User: What surface does this minibinder cover on its target, a GNAT family N-acetyltransferase from Alphaproteobacteria?

Target: MNAKVKTTAPNAVIEKVEALNDDELDELCDAAEKAILDGNGFGWLKAPSRTVLERYWRGVLLMPQRDLFVARLDGAVVGSSQLLRPPPNNEAQAHSAQITSFFIAPGARGFGLARGLIRLAEDIARDGGYRQIDLDMRASQQAAIQLAEGAGYQRWGTKPRYALVDGVYVDGYFYSKSLVAE

Starting binder: MTREEAYEIAVKVLKKYFELDDDEDVYIYLSFSENDSRVYVFYPGGGKKSISLDKFLDLYYKEI

The two are predicted to dock like this:
Amino acid sequence: MNAKVKTTAPNAVIEKVEALNDDELDELCDAAEKAILDGNGFGWLKAPSRTVLERYWRGVLLMPQRDLFVARLDGAVVGSSQLLRPPPNNEAQAHSAQITSFFIAPGARGFGLARGLIRLAEDIARDGGYRQIDLDMRASQQAAIQLAEGAGYQRWGTKPRYALVDGVYVDGYFYSKSLVAE
Amino acid sequence: MTREEAYEIAVKVLKKYFELDDDEDVYIYLSFSENDSRVYVFYPGGGKKSISLDKFLDLYYKEI
């Protein structure tokens, strides 16, 4: 009678990766280009060349202070984030890690992927003995602000002229969250 | 190749490029930048040295 009603929700997976094959790297670059063009570039205002994007993630995978996470829908990479550990030469700040390089392709929003990326980074940081986790974004990125605050992050700072976007300076918001019970 | 093995090769490449002793205790670090991402080599007492990400990767991939 109604064969068109049944749909299967896409399979959403968040995972830490140690390597990317060429197809996965290609998907990651495609997702990043879409996010940058939608105005959610995590440091890029315009999509750089494919070679620049590929080399960036190849470099990330060689850096022991960076864990790379990917978000997949039905096996395809559609988003990413990183956990950045503090440099080992500052013992006073060794307790804190940072989420960075965070994005979801526009067509992949609404499946809990962004929340999943944050949760995995927090779990890995907690298991690694970190007591605090930080993130920052442009003050204009309302969805990122709502996501961070909804995940229990608290704003501790505003940096003026954090980004220059299409000739206009935008403030940056800095957030932190405790990974341990007080 | 494991990520740890890849890191060991990366360190060797950078030590050769910067003429550091094999036993030098170094730490490498990627600094993200829109136009000039850089790989830093930090070592106690010596400050830091850097190389562009592109040049580093060219050297790394010649080695493996």

Model: It covers the target helix running through V52 to L62, the loop and strand that follow, and nearby loops carrying E18, W44 and P87. All structures and binding effects here are computed, not measured, and may be mistaken.

User: L57, in the binder's second helix, rests against target R55. Is L57K better, worse or the same for binding?

Model: Far worse, by prediction, and the mutant cannot be placed reliably on the target. Lysine probably brings unwelcome positive charge near target R55 and R58.

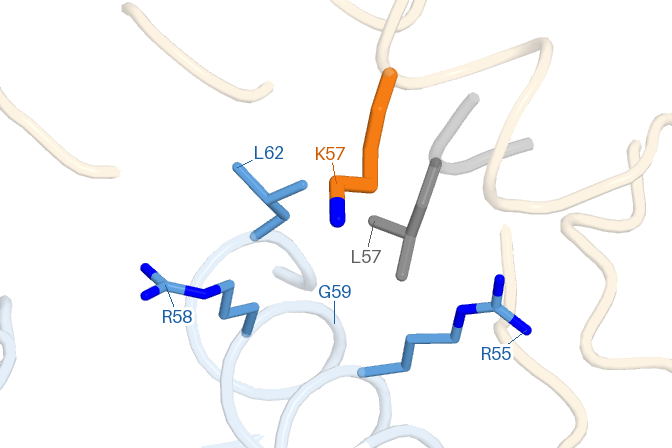
L57K beside target R55, R58, G59 and L62, with the old side chain gray, the new one orange and target residues blue. In every panel, a dashed line is a polar contact in that particular model; the description keeps to bonds found in a majority of the models.

User: V39, in the binder's second strand, touches target M63. Does V39S give the target a stronger partner?

Model: No, a weaker one is predicted. Serine loses that contact, probably being too small and polar to cover the methionine.

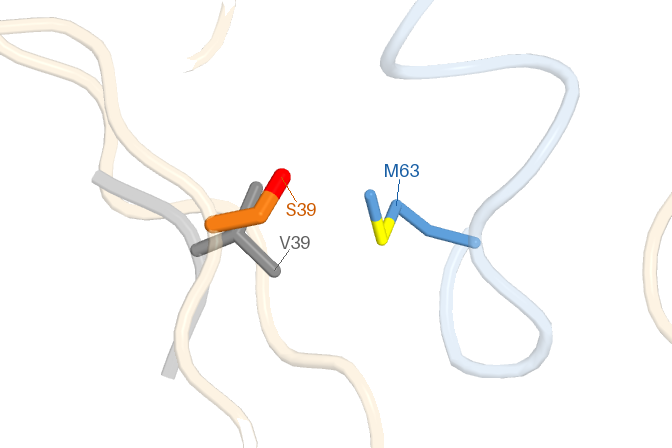
V39S with target M63.

User: D58, in the binder's second helix, forms a salt bridge with target R55. Does D58W make binding less effective?

Model: Yes, less effective in the prediction. Tryptophan gives up the charge pairing and finds no lasting contact in return, which may explain the loss.

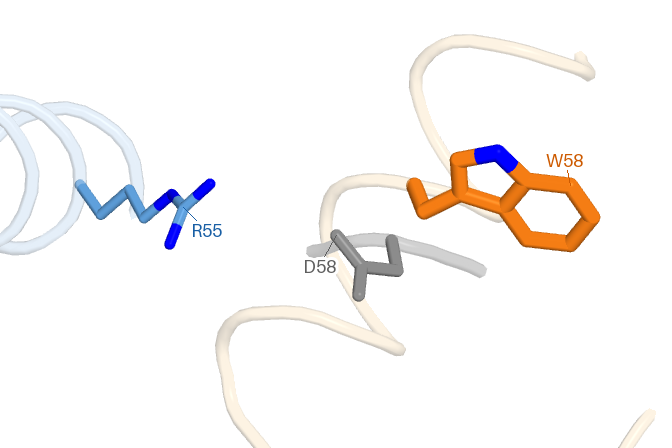
D58W with target R55.

User: I28, in the binder's first strand, lies against target M63. How does binding shift with I28E?

Model: Predicted binding hardly shifts. Glutamate trades that contact for a backbone hydrogen bond with target Q65, and the two may roughly cancel.

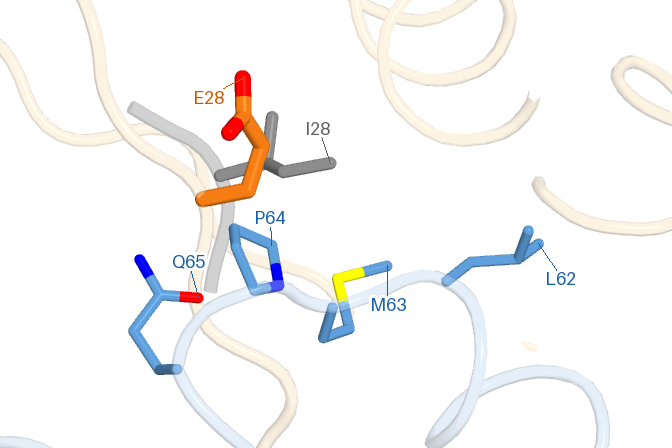
I28E with target L62, M63, P64 and Q65.

User: The binder's F42, in its second strand, has no persistent contact with the target. Is F42W neutral?

Model: Yes, it is computed to be about neutral. The larger ring also stays unengaged, so it presumably has little to add.

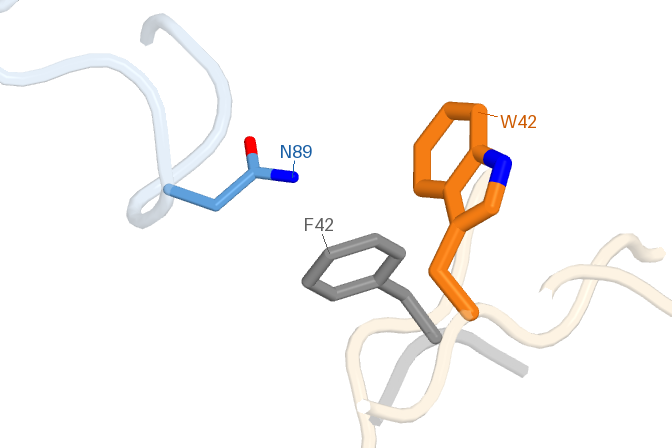
F42W with target N89.

User: L30, in the binder's first strand, touches target V60 and M63 and has a backbone hydrogen bond with target R66. Is L30Q an improvement?

Model: No, it is predicted to be on par. Glutamine keeps those contacts, reaches target G59 and hydrogen-bonds to the backbone of target Y56 and V60. Those bonds may just repay the cost of burying a polar group.

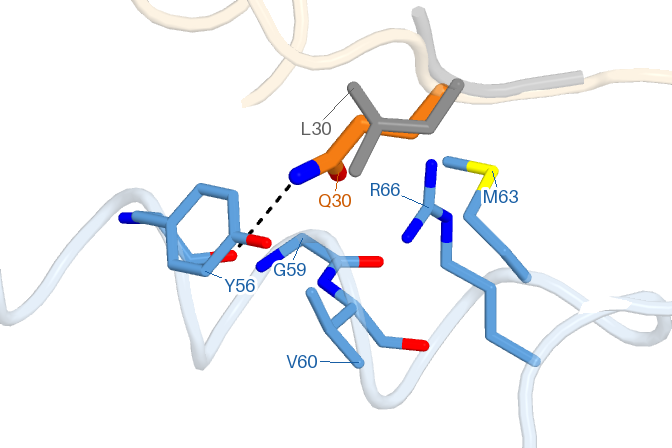
L30Q with target Y56, G59, V60, M63 and R66.

User: Y60, in the binder's second helix, leans on target L62. Is Y60W better, worse or the same?

Model: Worse, as modelled. Tryptophan still meets L62, but binder R3 loses its hydrogen bond to target V60, and binder F32 leaves target G43. The different ring may alter how the binder sits.

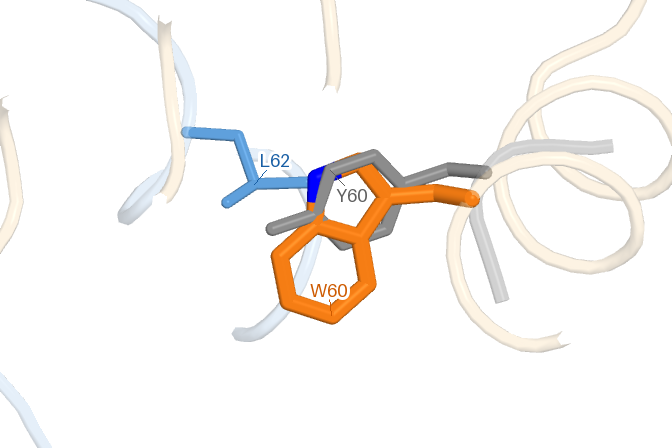
Y60W with target L62.

User: R3, in the binder's first helix, forms salt bridges with target E18 and D67 and hydrogen bonds to the backbone of target V60, L61, M63 and R66. Does R3Q make a stronger partner?

Model: No, it is expected to be weaker. Glutamine keeps the bonds to L61, M63 and R66 but loses the V60 bond and the salt bridges. Arginine's reach and charge seem to suit this site.

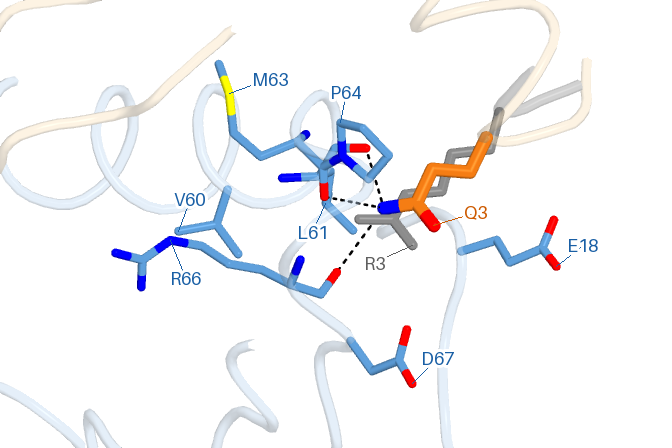
R3Q with target E18, V60, L61, M63, P64, R66 and D67.

User: L53, in the binder's second helix, only grazes target R55, Y56 and G59. Does L53F make the binder less effective?

Model: Yes, far less effective by prediction, with no dependable bound arrangement. Despite leucine's light contact, there may be little room for a rigid ring against the target helix.

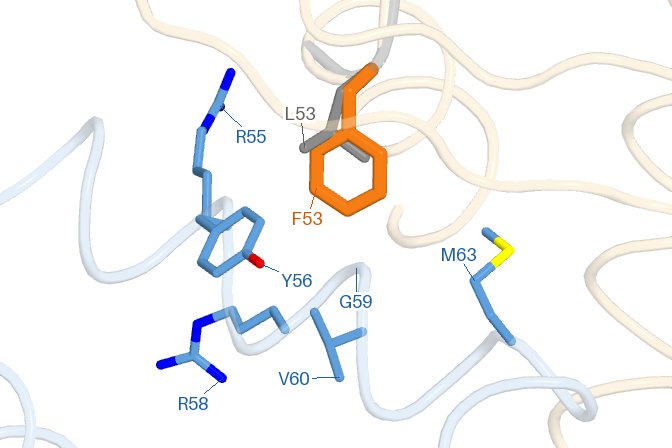
L53F laid onto the earlier design's pose, with target R55, Y56, R58, G59, V60 and M63.

User: Y7, in the binder's first helix, sits against target P64. How does binding shift with Y7N?

Model: It shifts upward in the prediction, making this mutant the best design so far. Asparagine keeps the P64 contact and hydrogen-bonds to the backbone of target L62. Binder L30 gains contact with target G59 and binder L53 with target R55, although the binder's D58 salt bridge and F32's contact with target G43 disappear. A smaller polar residue may let the surfaces settle together better.

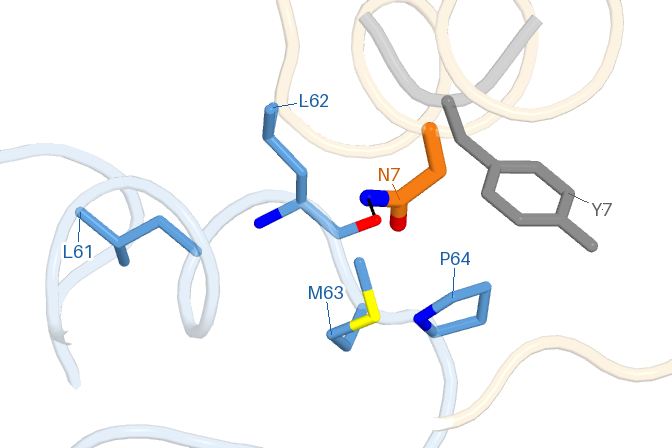
Y7N with target L61, L62, M63 and P64.

User: With Y7N carried forward, binder loop residue F32 touches target F42, W44 and Y56. Is F32W neutral?

Model: Yes, about neutral in the model. Tryptophan keeps W44 and Y56 but loses target F42. This aromatic patch seems to accept either ring.

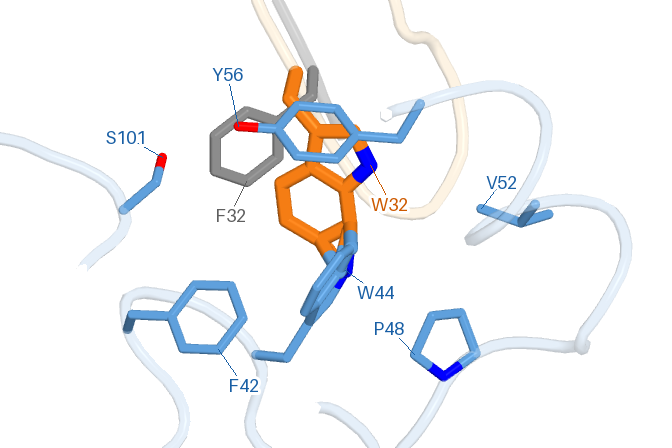
F32W with target F42, W44, P48, V52, Y56 and S101.

User: In the Y7N design, the binder's strand residue I28 touches target M63 and P64. Is I28L an improvement over the best design so far?

Model: Yes, a large predicted improvement, and it is carried forward. Leucine keeps both contacts and adds a backbone hydrogen bond with target Q65. Neighboring binder Y27 gains contact with target P86 and a hydrogen bond to the backbone of target R85, while binder N7 loses its bond to target L62.

I28E also made the Q65 bond, in the starting design, without benefit. Leucine's advantage may be that it allows this bond while keeping nonpolar contact with M63.

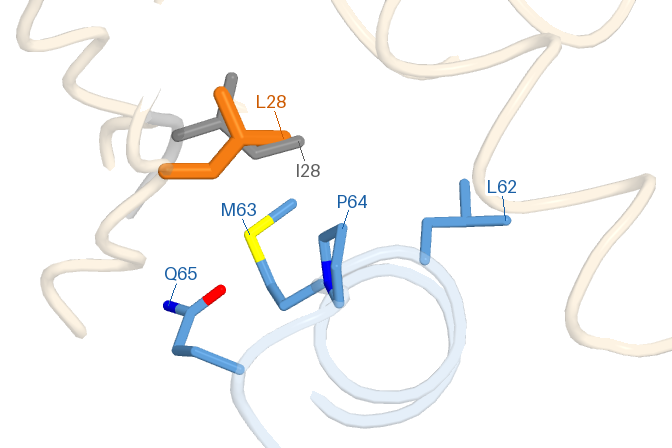
I28L with target L62, M63, P64 and Q65.

User: In Y7N/I28L, binder L53 lies against target R55. Is L53D better, worse or the same?

Model: Far worse, the prediction says. Aspartate forms a salt bridge with R55, but binder D54 loses its own, and binder F32 slips off target V52. The mutation seems merely to move a charge pair while giving up a well-fitting nonpolar side chain.

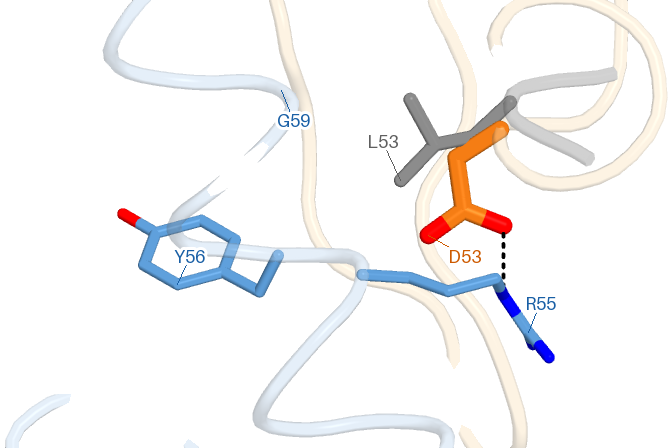
L53D with target R55, Y56 and G59.

User: Y40, in the binder's second strand, makes no lasting target contact. Does Y40F give a stronger partner?

Model: No, an equivalent one is predicted. Phenylalanine also stays clear of the target, so the hydroxyl probably matters little here.

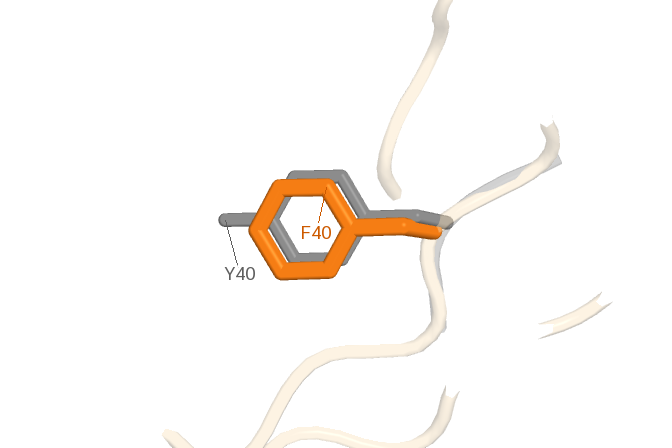
Y40F, with no target residue close enough to draw.

User: Y60, in the binder's second helix, still rests on target L62. Does Y60F make binding less effective?

Model: Yes, the computed binding is weaker. The ring still meets L62, while binder F32 loses target V52. Both replacements at position 60 lack tyrosine's hydroxyl, which may matter, but the contacts do not show why.

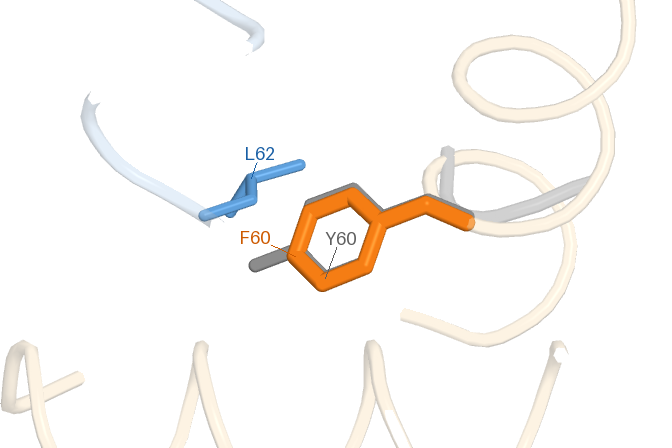
Y60F with target L62.

User: How does binding shift if the binder's L53, against target R55, takes the mutation L53R?

Model: It is predicted to shift sharply downward. Arginine touches target Y56 instead of R55. Binder Y27 loses target R85 and P86, and binder L28 loses target M63. A long cation beside R55 may push the binder out of position. With phenylalanine and aspartate also faring badly, the site appears to need both leucine's size and its nonpolar character.

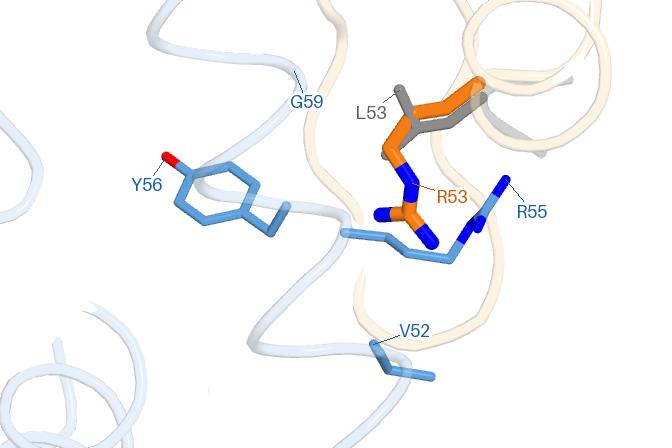
L53R with target V52, R55, Y56 and G59.

User: Which design is best overall?

Model: Y7N/I28L, which is predicted to bind far better than the start, with a confidently modelled interface.

Final binder: MTREEANEIAVKVLKKYFELDDDEDVYLYLSFSENDSRVYVFYPGGGKKSISLDKFLDLYYKEI

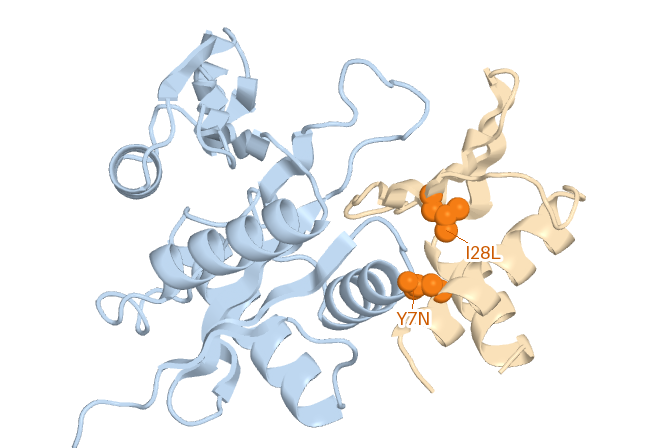
The whole final complex, with the target pale blue, the binder pale orange and the side chains that differ from the start as orange spheres.

User: What does this target want from a binder?

Model: The predictions favor nonpolar cover for the target helix and M63, from binder L28, V39, L53 and L57, with tyrosine at 60 against target L62. They favor arginine at binder position 3 to bond with the target backbone, and asparagine over tyrosine at 7 beside target P64.

Binder positions 28 and 30 supply backbone hydrogen bonds with target Q65 and R66, while binder Y27 lies along the target's R85 to P88 loop. Leucine or glutamine serves at binder position 30, and phenylalanine or tryptophan at 32. Binder positions 40 and 42 tolerate the aromatic swaps tried.

The predictions argue most strongly against charge or an aromatic ring at binder position 53 and lysine at 57. They also disfavor glutamine at 3, serine at 39, tryptophan at 58 and other aromatics at 60. Near target R55, they favor keeping the binder's acidic D54 and D58 alongside its leucines.